Researcher: The target is the tyrosine recombinase XerC from Streptococcaceae: MAFLDYVANEYEVKLSNRAKSSFYKNKERDLAIIALLLASGVRLSEAVNLDLKDVNLNMMVIEVTRKGGKRDSVNVAAFAKPYLENYLAIRSHRYHAEKTDTAFFLSLYRGVANRMDASSIEKMVGKYSEDFKIRVTPHKLRHTLATRLYDATKSQVLVSHQLGHASTQVTDLYTHIVNDEQKNALDKL

The starting minibinder is: MGLTKEQIEAIAEAFLAIMYTSESKEEAEKKLDELFEKLYEKFPEARKVLERIKEASKEILDEYFSQ

Structure prediction before any mutation:
């Protein structure tokens, strides 16, 4: 939360007037992205692929496309709601969105709305963290949720599900290794 | 003298706890080494299997912390 508060309230203090203008252009969107990553733990690729229809702020649930094309419902922590709502309030007029612009997070390039890409989010987080007390990356934001959720629940199953890891993937790998060693032992008889 | 299903699940749970609570790959690998030293002591007959499991776990850590 400290990084989110820094970007919301402190980052602008040292900016030149031109840098402030650029910051204010994207402030609501950038805060919404950081808040979403902290509140859901989704991968960066999953965040950029969100469409408007995939986000339910009444239920605080998003629908994401996982590796392999599978659709999955992800709970979003309540603290992110005001940030996501603030972005939605300005999304269409600020980014010149038309009905065909389905992406949740938009960029504006030469007056035209575009789906934001993952590299732009990496650069944005890096920019905001440059003078922050520690370097921040999108992975660190995701890991922060993992740590906090595990500390609160002591459930690796819940954390794995939240982050989109197959909960059985590690157990299946270990089982395969055990079975392979049993076969090797039998073959030496 | 293999590992039971319950033992495999417990090791997987311990590994995932280490991964999710560690701030770096280096911290996670240190905790993983410590876990497996205890497992080698408790299950000396499964040493070879446990060494293979530890190596597979390190590969998962590499992937997790490199993203």
């Amino acid at each position: 939360m400290a990084f989110l508060d820094y970007v919301a309230n402190e980052y602008e203090v040292k900016l030149s007037n031109r840098a402030k203008s650029s910051f204010y252009k994207n402030k609501e969107r950038d805060l919404a992205i950081i808040a979403l990553l902290l509140a859901s733990g989704v991968r960066l690729s999953e965040a950029v692929n969100l469409d408007l229809k995939d986000v339910n702020l009444n239920m605080m649930v998003i629908e994401v496309t996982r590796k392999g094309g599978k659709r999955d419902s992800v709970n979003v922590a309540a603290f992110a709601k005001p940030y996501l709502e603030n972005y939605l309030a300005i999304r269409s007029h600020r980014y010149h969105a038309e009905k065909t612009d389905t992406a949740f997070f938009l960029s504006l390039y030469r007056g035209v709305a575009n789906r934001m890409d993952a590299s732009s989010i990496e650069k944005m987080v890096g920019k905001y963290s440059e003078d922050f007390k520690i370097r921040v990356t999108p992975h660190k934001l995701r890991h922060t949720l993992a740590t906090r959720l595990y500390d609160a629940t002591k459930s690796q199953v819940l954390v794995s599900h939240q982050l989109g890891h197959a909960s059985t993937q590690v157990t299946d790998l270990y089982t395969h290794i055990v079975n392979d060693e049993q076969k090797n032992a039998l073959d030496k008889l | 003298m293999g590992l039971t299903k319950e033992q495999i699940e417990a090791i997987a749970e311990a590994f995932l706890a280490i991964m999710y609570t560690s701030e770096s790959k280096e911290e996670a690998e240190k905790k993983l080494d410590e876990l497996f030293e205890k497992l080698y002591e408790k299950f000396p007959e499964a040493r070879k299997v446990l060494e293979r499991i530890k190596e597979a776990s390190k590969e998962i850590l590499d992937e997790y912390f490199s993203q």

Modeller: All structures and outcomes here are computed predictions, not laboratory measurements.

Researcher: What happens with Ile8 to Asp, Ile11 to Lys and Glu23 to Met in the binder? Both isoleucines rest against target Tyr174, Ile8 also meets Val178, and Glu23 grazes His143.

Modeller: Predicted binding is much weaker, with no reliable pose. Putting charges against a hydrophobic patch is a likely cause.

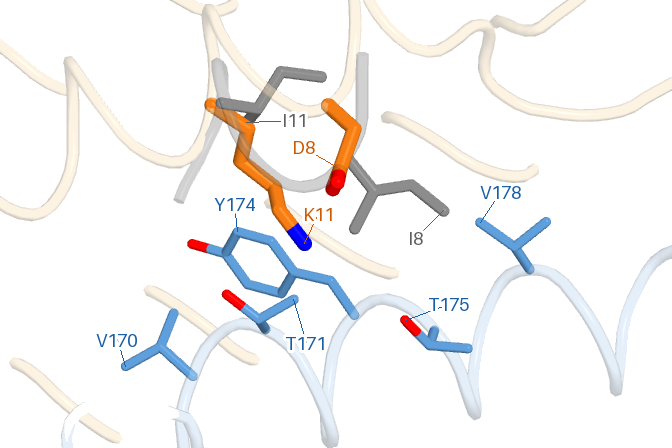
Ile8 to Asp and Ile11 to Lys, overlaid on the parent pose near target Tyr174 and Val178, with old side chains gray, new ones orange and target residues blue. These views use one predicted model apiece and draw its polar contacts as dashes; a bond that most other predictions lack is treated as absent in the text.

Researcher: And Ile8 to Thr, Leu16 to Ser and Tyr64 to Ser? Leu16 touches target Gln156 and Val170, while Tyr64 lies against His139 and His165 and hydrogen-bonds to His143.

Modeller: The modelled interface deteriorates. Thr8 loses target Val178, Ser16 loses Val170, and Ser64 makes only a backbone hydrogen bond to His139. Binder Tyr20 also loses its bonds to Ser160 and His165. The small polar replacements probably cover too little surface.

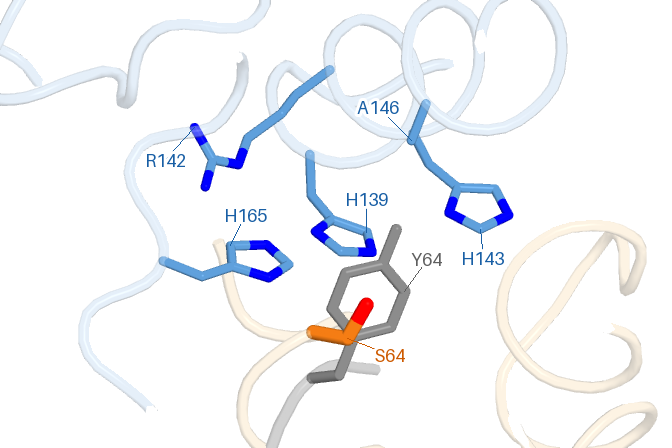
Tyr64 to Ser beside target His139, His143 and His165.

Researcher: Binder Ala12 sits against target Tyr174, and Gln67 brushes Arg43 and His139. What about Ala12 to Leu, Glu23 to Gly and Gln67 to Phe?

Modeller: That is expected to hurt. Leu12 adds target Val170 and Thr171, and Phe67 meets His139, but binder Leu3, Ile11 and Leu16 lose contacts. Leucine may nudge the first helix out of place.

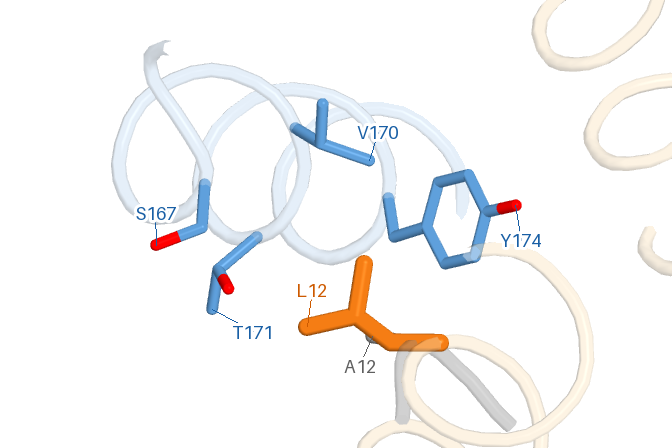
Ala12 to Leu near target Val170, Thr171 and Tyr174.

Researcher: Suppose we take Ala12 to Met, Glu13 to Leu and Ser57 to Asp? Glu13 skims target Gln156, and Ser57, in the third helix, hydrogen-bonds to Tyr174.

Modeller: The predicted effect is strongly negative, and the binder cannot be placed with confidence. Extra bulk and a charge around target Tyr174 could both contribute.

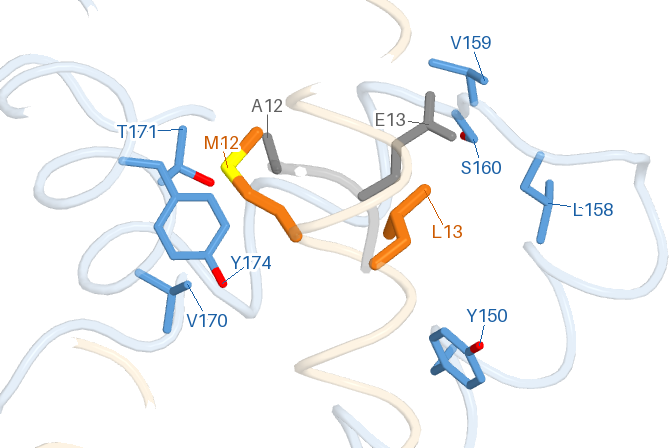
Ala12 to Met and Glu13 to Leu, with target Tyr150, Val170 and Tyr174.

Researcher: How about Ile8 to Tyr, Phe15 to Tyr and Leu16 to Ile, all in the first helix? Phe15 lightly touches target Val170 and Tyr174.

Modeller: By the model, this mutant is far less likely to bind. No dependable pose emerges, perhaps because this helix face needs particular shapes as well as hydrophobicity.

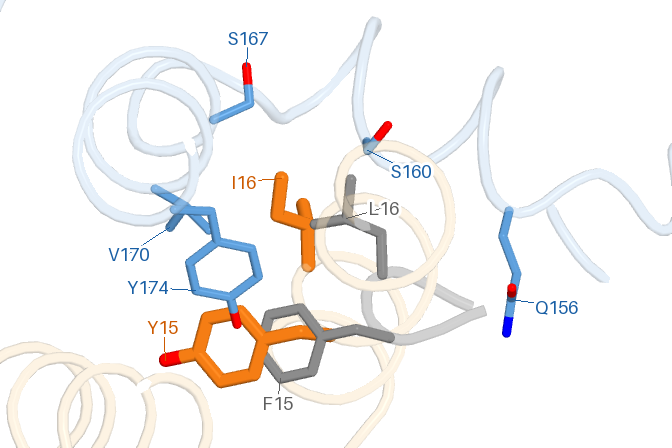
Leu16 to Ile and Phe15 to Tyr near target Gln156, Val170 and Tyr174.

Researcher: What of Met1 to Ser, Gly2 to Ser and Ala12 to Ile? Only Ala12 has a steady target contact, with Tyr174.

Modeller: The modelled interface improves, and this becomes the parent sequence. Ile12 spans target Val170, Thr171 and Tyr174, Ser2 grazes Gln182, and binder Glu13 gains a hydrogen bond to Gln156, though some other contacts go. Added packing may help, but its effect cannot be separated from that of the serines.

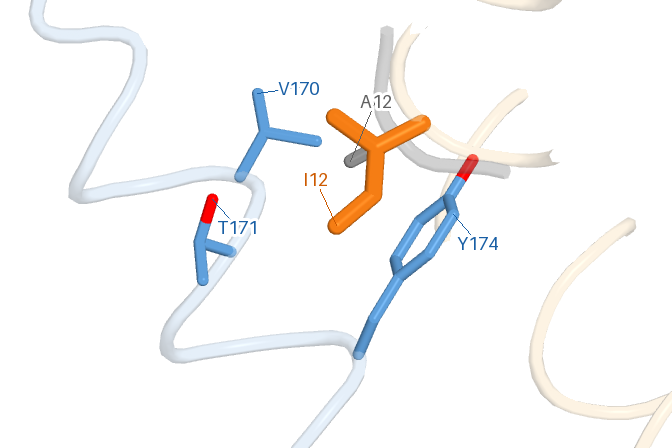
Ala12 to Ile beside target Val170, Thr171 and Tyr174.

Researcher: From that parent sequence, what do Ala17 to Val, Glu63 to Arg and Gln67 to Ile do? Ala17 meets target Tyr150, Glu63 skims target Lys67, and binder Gln67 brushes Arg43, His139 and Arg142.

Modeller: Predicted binding is weaker. Val17 keeps target Tyr150, but Arg63 and Ile67 make no lasting contact. The original polar residues may better suit that basic part of the target.

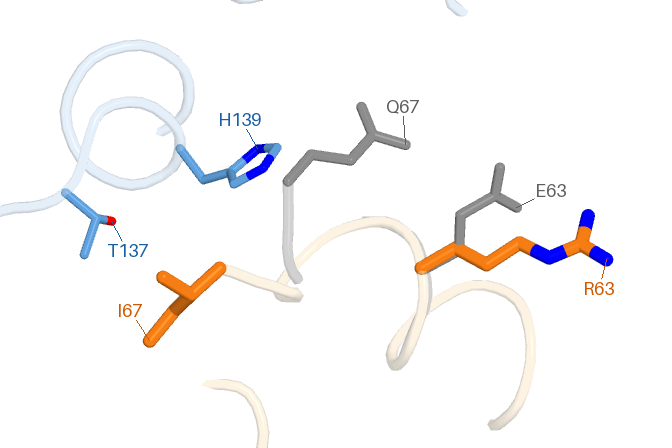
Gln67 to Ile and Glu63 to Arg near target Thr137 and His139, with the old binder laid onto the new pose.

Researcher: Binder Glu13 now bonds to target Gln156, and Phe65 rests on His143. What follows from Glu13 to Val, Phe65 to Leu and Gln67 to Trp?

Modeller: A sharp deterioration of the modelled interface, leaving no trustworthy pose. Valine cannot make glutamate's side-chain hydrogen bond, but any of the three could be responsible.

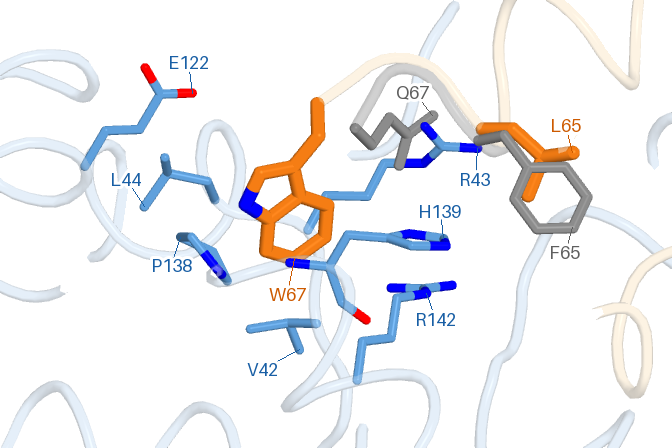
Gln67 to Trp and Phe65 to Leu near target Arg43, His139 and Arg142.

Researcher: And Ile8 to Leu, Leu16 to Thr and Tyr20 to Leu? Tyr20 nestles against target Gln156, Val159 and Leu163, hydrogen-bonds to Ser160 and has a backbone bond with Thr147.

Modeller: These are expected to hurt badly. Leu8 and Thr16 keep their partners, but Leu20 loses target Ser160 and Leu163, and binder Glu13 lets go of Gln156. The site probably favors tyrosine's reach and hydroxyl.

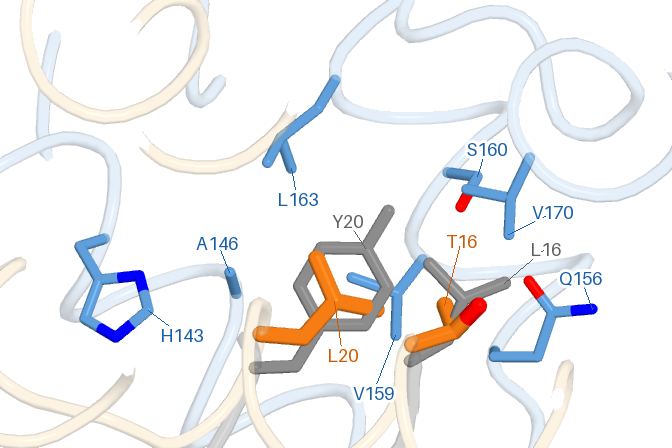
Tyr20 to Leu and Leu16 to Thr with target Gln156, Val159, Ser160 and Leu163.

Researcher: What about Ile8 to Phe and Ile12 to Asn, both facing target Tyr174, together with Tyr20 to Asn?

Modeller: Predicted binding falls steeply, and the pose is uncertain. Asparagine is likely too small and polar to replace either residue's packing.

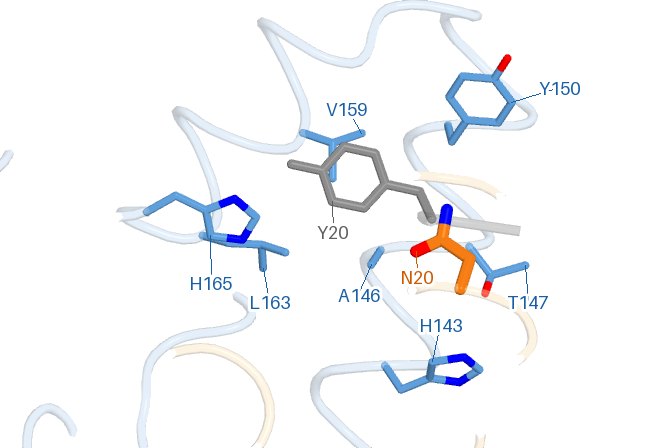
Tyr20 to Asn among target Thr147, Tyr150, Val159 and Leu163.

Researcher: Binder Lys48 touches target Glu181 but lies near the like-charged Lys188, and Ala56 meets Leu173. How do Lys48 to Glu, Ala56 to Glu and Gln67 to Leu fare?

Modeller: The predicted effect is large and negative. Glu56 gains a hydrogen bond to target His176, but Glu48 only grazes Asn184, Leu67 only grazes His139, and binder Arg52 loses its salt bridge to Glu181. Added negative charge probably suits the target's Asp180 and Glu181 poorly.

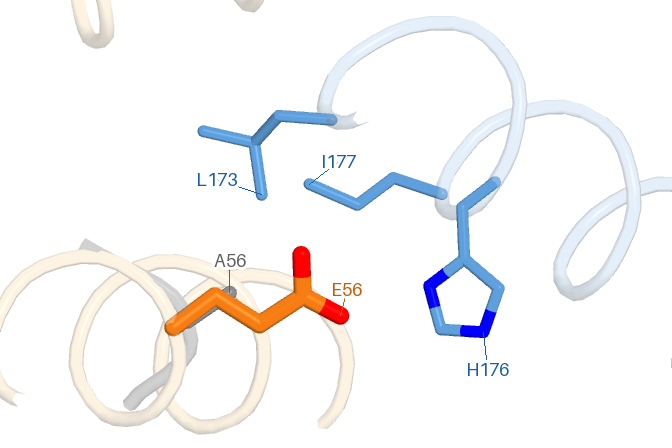
Ala56 to Glu beside target Leu173, His176 and Ile177.

Researcher: Consider Ile12 to Ala, Leu16 to Tyr and Tyr20 to Glu. In the parent sequence, Leu16 and Tyr20 both touch target Gln156.

Modeller: The model finds binding much less likely and settles on no convincing pose. A charge in Tyr20's largely nonpolar site is a plausible cause, as is crowding by Tyr16.

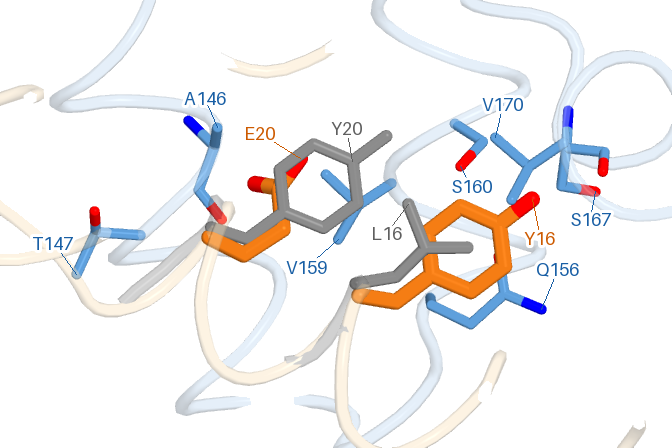
Tyr20 to Glu and Leu16 to Tyr, overlaid on the parent pose near target Gln156, Val159 and Ser160.

Researcher: And Val49 to Ile, Ile53 to Met and Ser66 to Ala? Val49 contacts target Val178 and Glu181, Ile53 contacts Tyr174 and Ile177, and Ser66 has no steady partner.

Modeller: Predicted binding is about unchanged, so the parent sequence stays. Ile49 keeps target Glu181 and Met53 keeps Tyr174, while each loses its other contact. These positions seem to tolerate similar hydrophobic residues.

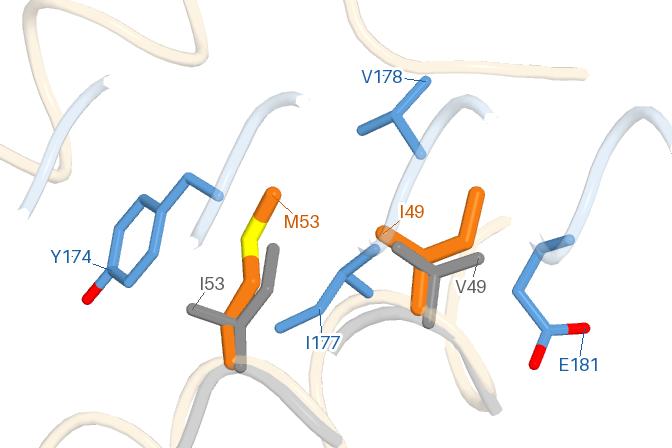
Val49 to Ile and Ile53 to Met with target Tyr174, Ile177, Val178 and Glu181.

Researcher: What about Ile12 to Ala, Lys30 to Arg and Ala46 to Ser? Ile12 covers target Val170, Thr171 and Tyr174. The others, in the second helix and a loop, have no stable target contact.

Modeller: Predicted binding is stronger, and this mutant becomes the parent sequence. Ala12 keeps the same partners, binder Leu3 and Leu16 regain target Val178 and Val170, and Tyr20 adds Tyr150. Alanine may let the helix settle closer. Arg30 and Ser46 stay off the interface, so contacts do not explain any part they play.

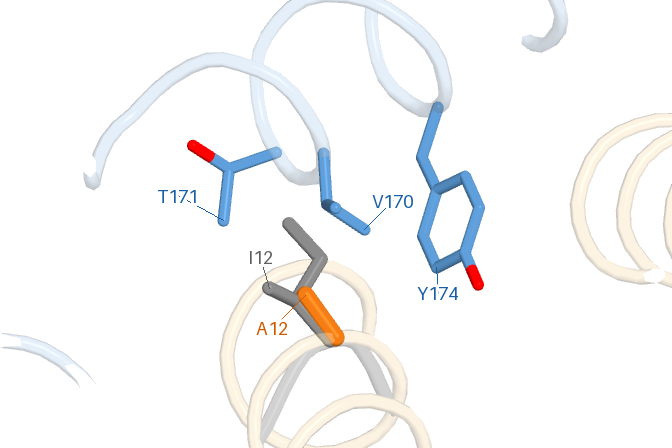
Ile12 to Ala beside target Val170, Thr171 and Tyr174.

Researcher: From there, what of Thr21 to Ile, Val49 to Leu and Tyr64 to His? Thr21 meets target Tyr150, Val49 meets Ile177, Val178 and Glu181, and Tyr64 engages His139, His143 and His165.

Modeller: The modelled interface deteriorates greatly. Leu49 holds its contacts, but Ile21 leaves target Tyr150 and His64 merely brushes His139 and His143. Histidine may be too short to reproduce tyrosine's packing and hydrogen bonding.

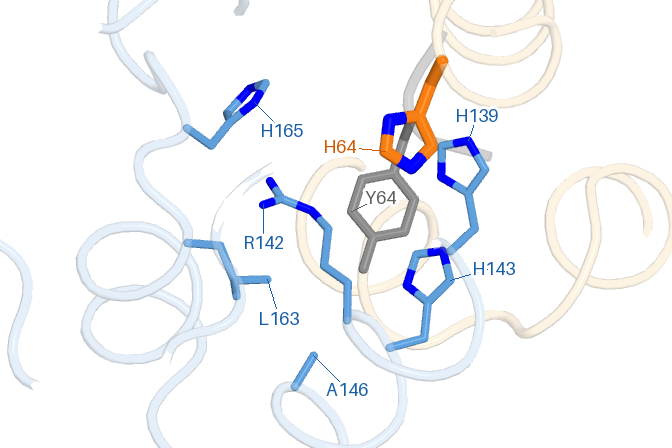
Tyr64 to His near target His139, His143 and His165.

Researcher: How about Lys48 to Asn, Arg52 to Lys and Tyr64 to Ser? Arg52 lies along target Ile177 and forms salt bridges with Asp180 and Glu181.

Modeller: That is expected to hurt severely, with no reliable placement. Lysine may bridge the two acids less well than arginine, and serine again removes the ring at binder position 64.

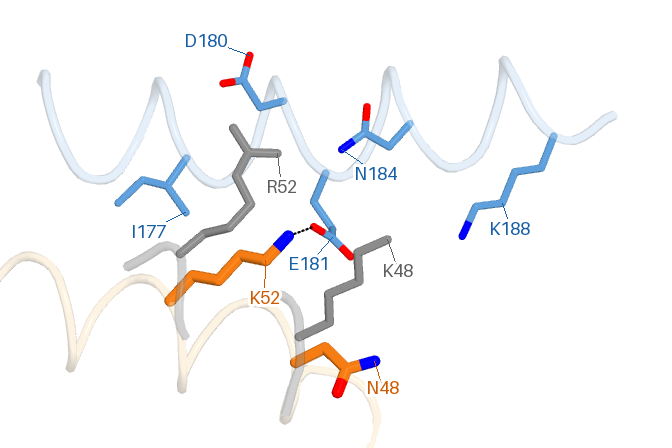
Arg52 to Lys and Lys48 to Asn near target Asp180, Glu181 and Lys188.

Researcher: And Met19 to Ala, Tyr20 to Phe and Ile53 to Met? Met19 skims target His143, and Tyr20 now hydrogen-bonds to Ser160 and His165.

Modeller: Predicted binding is far weaker, without a credible pose. Met53 is tolerated in another mutant, which points toward the missing tyrosine hydroxyl, although the Met19 substitution may also matter.

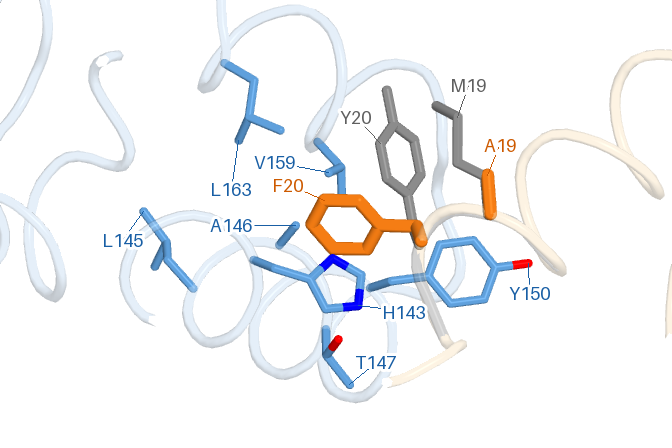
Tyr20 to Phe and Met19 to Ala, overlaid on the parent pose near target His143, Thr147 and Tyr150.

Researcher: Which design is best overall?

Modeller: The one carrying Met1 to Ser, Gly2 to Ser, Lys30 to Arg and Ala46 to Ser, with Ala12 restored: SSLTKEQIEAIAEAFLAIMYTSESKEEAERKLDELFEKLYEKFPESRKVLERIKEASKEILDEYFSQ

Its interface is confidently modelled, and predicted binding is far stronger than at the start. None of the four substitutions makes a steady target contact, so direct contacts do not explain the gain.

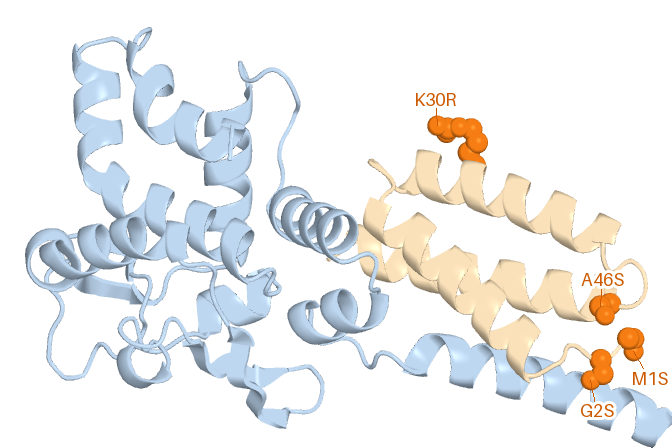
The final complex, with the target pale blue, the binder pale orange and side chains that differ from the start as orange spheres.

Researcher: What does this target want from a binder?

Modeller: The predictions favor a hydrophobic face over target Val170, Tyr174 and Val178, supplied by binder Ile8, Ile11, Leu16, Val49 and Ile53, with Ala or Ile at position 12 and Ser57 bonding to Tyr174. They favor tyrosines at binder positions 20 and 64, which combine packing with hydrogen bonds to target Ser160 and the nearby histidines, and Arg52 opposite target Asp180 and Glu181.

They disfavor charged or small polar replacements on the hydrophobic face, acids near binder Arg52, and the loss of either tyrosine. Every mutant combines substitutions, so each single-position preference remains an inference.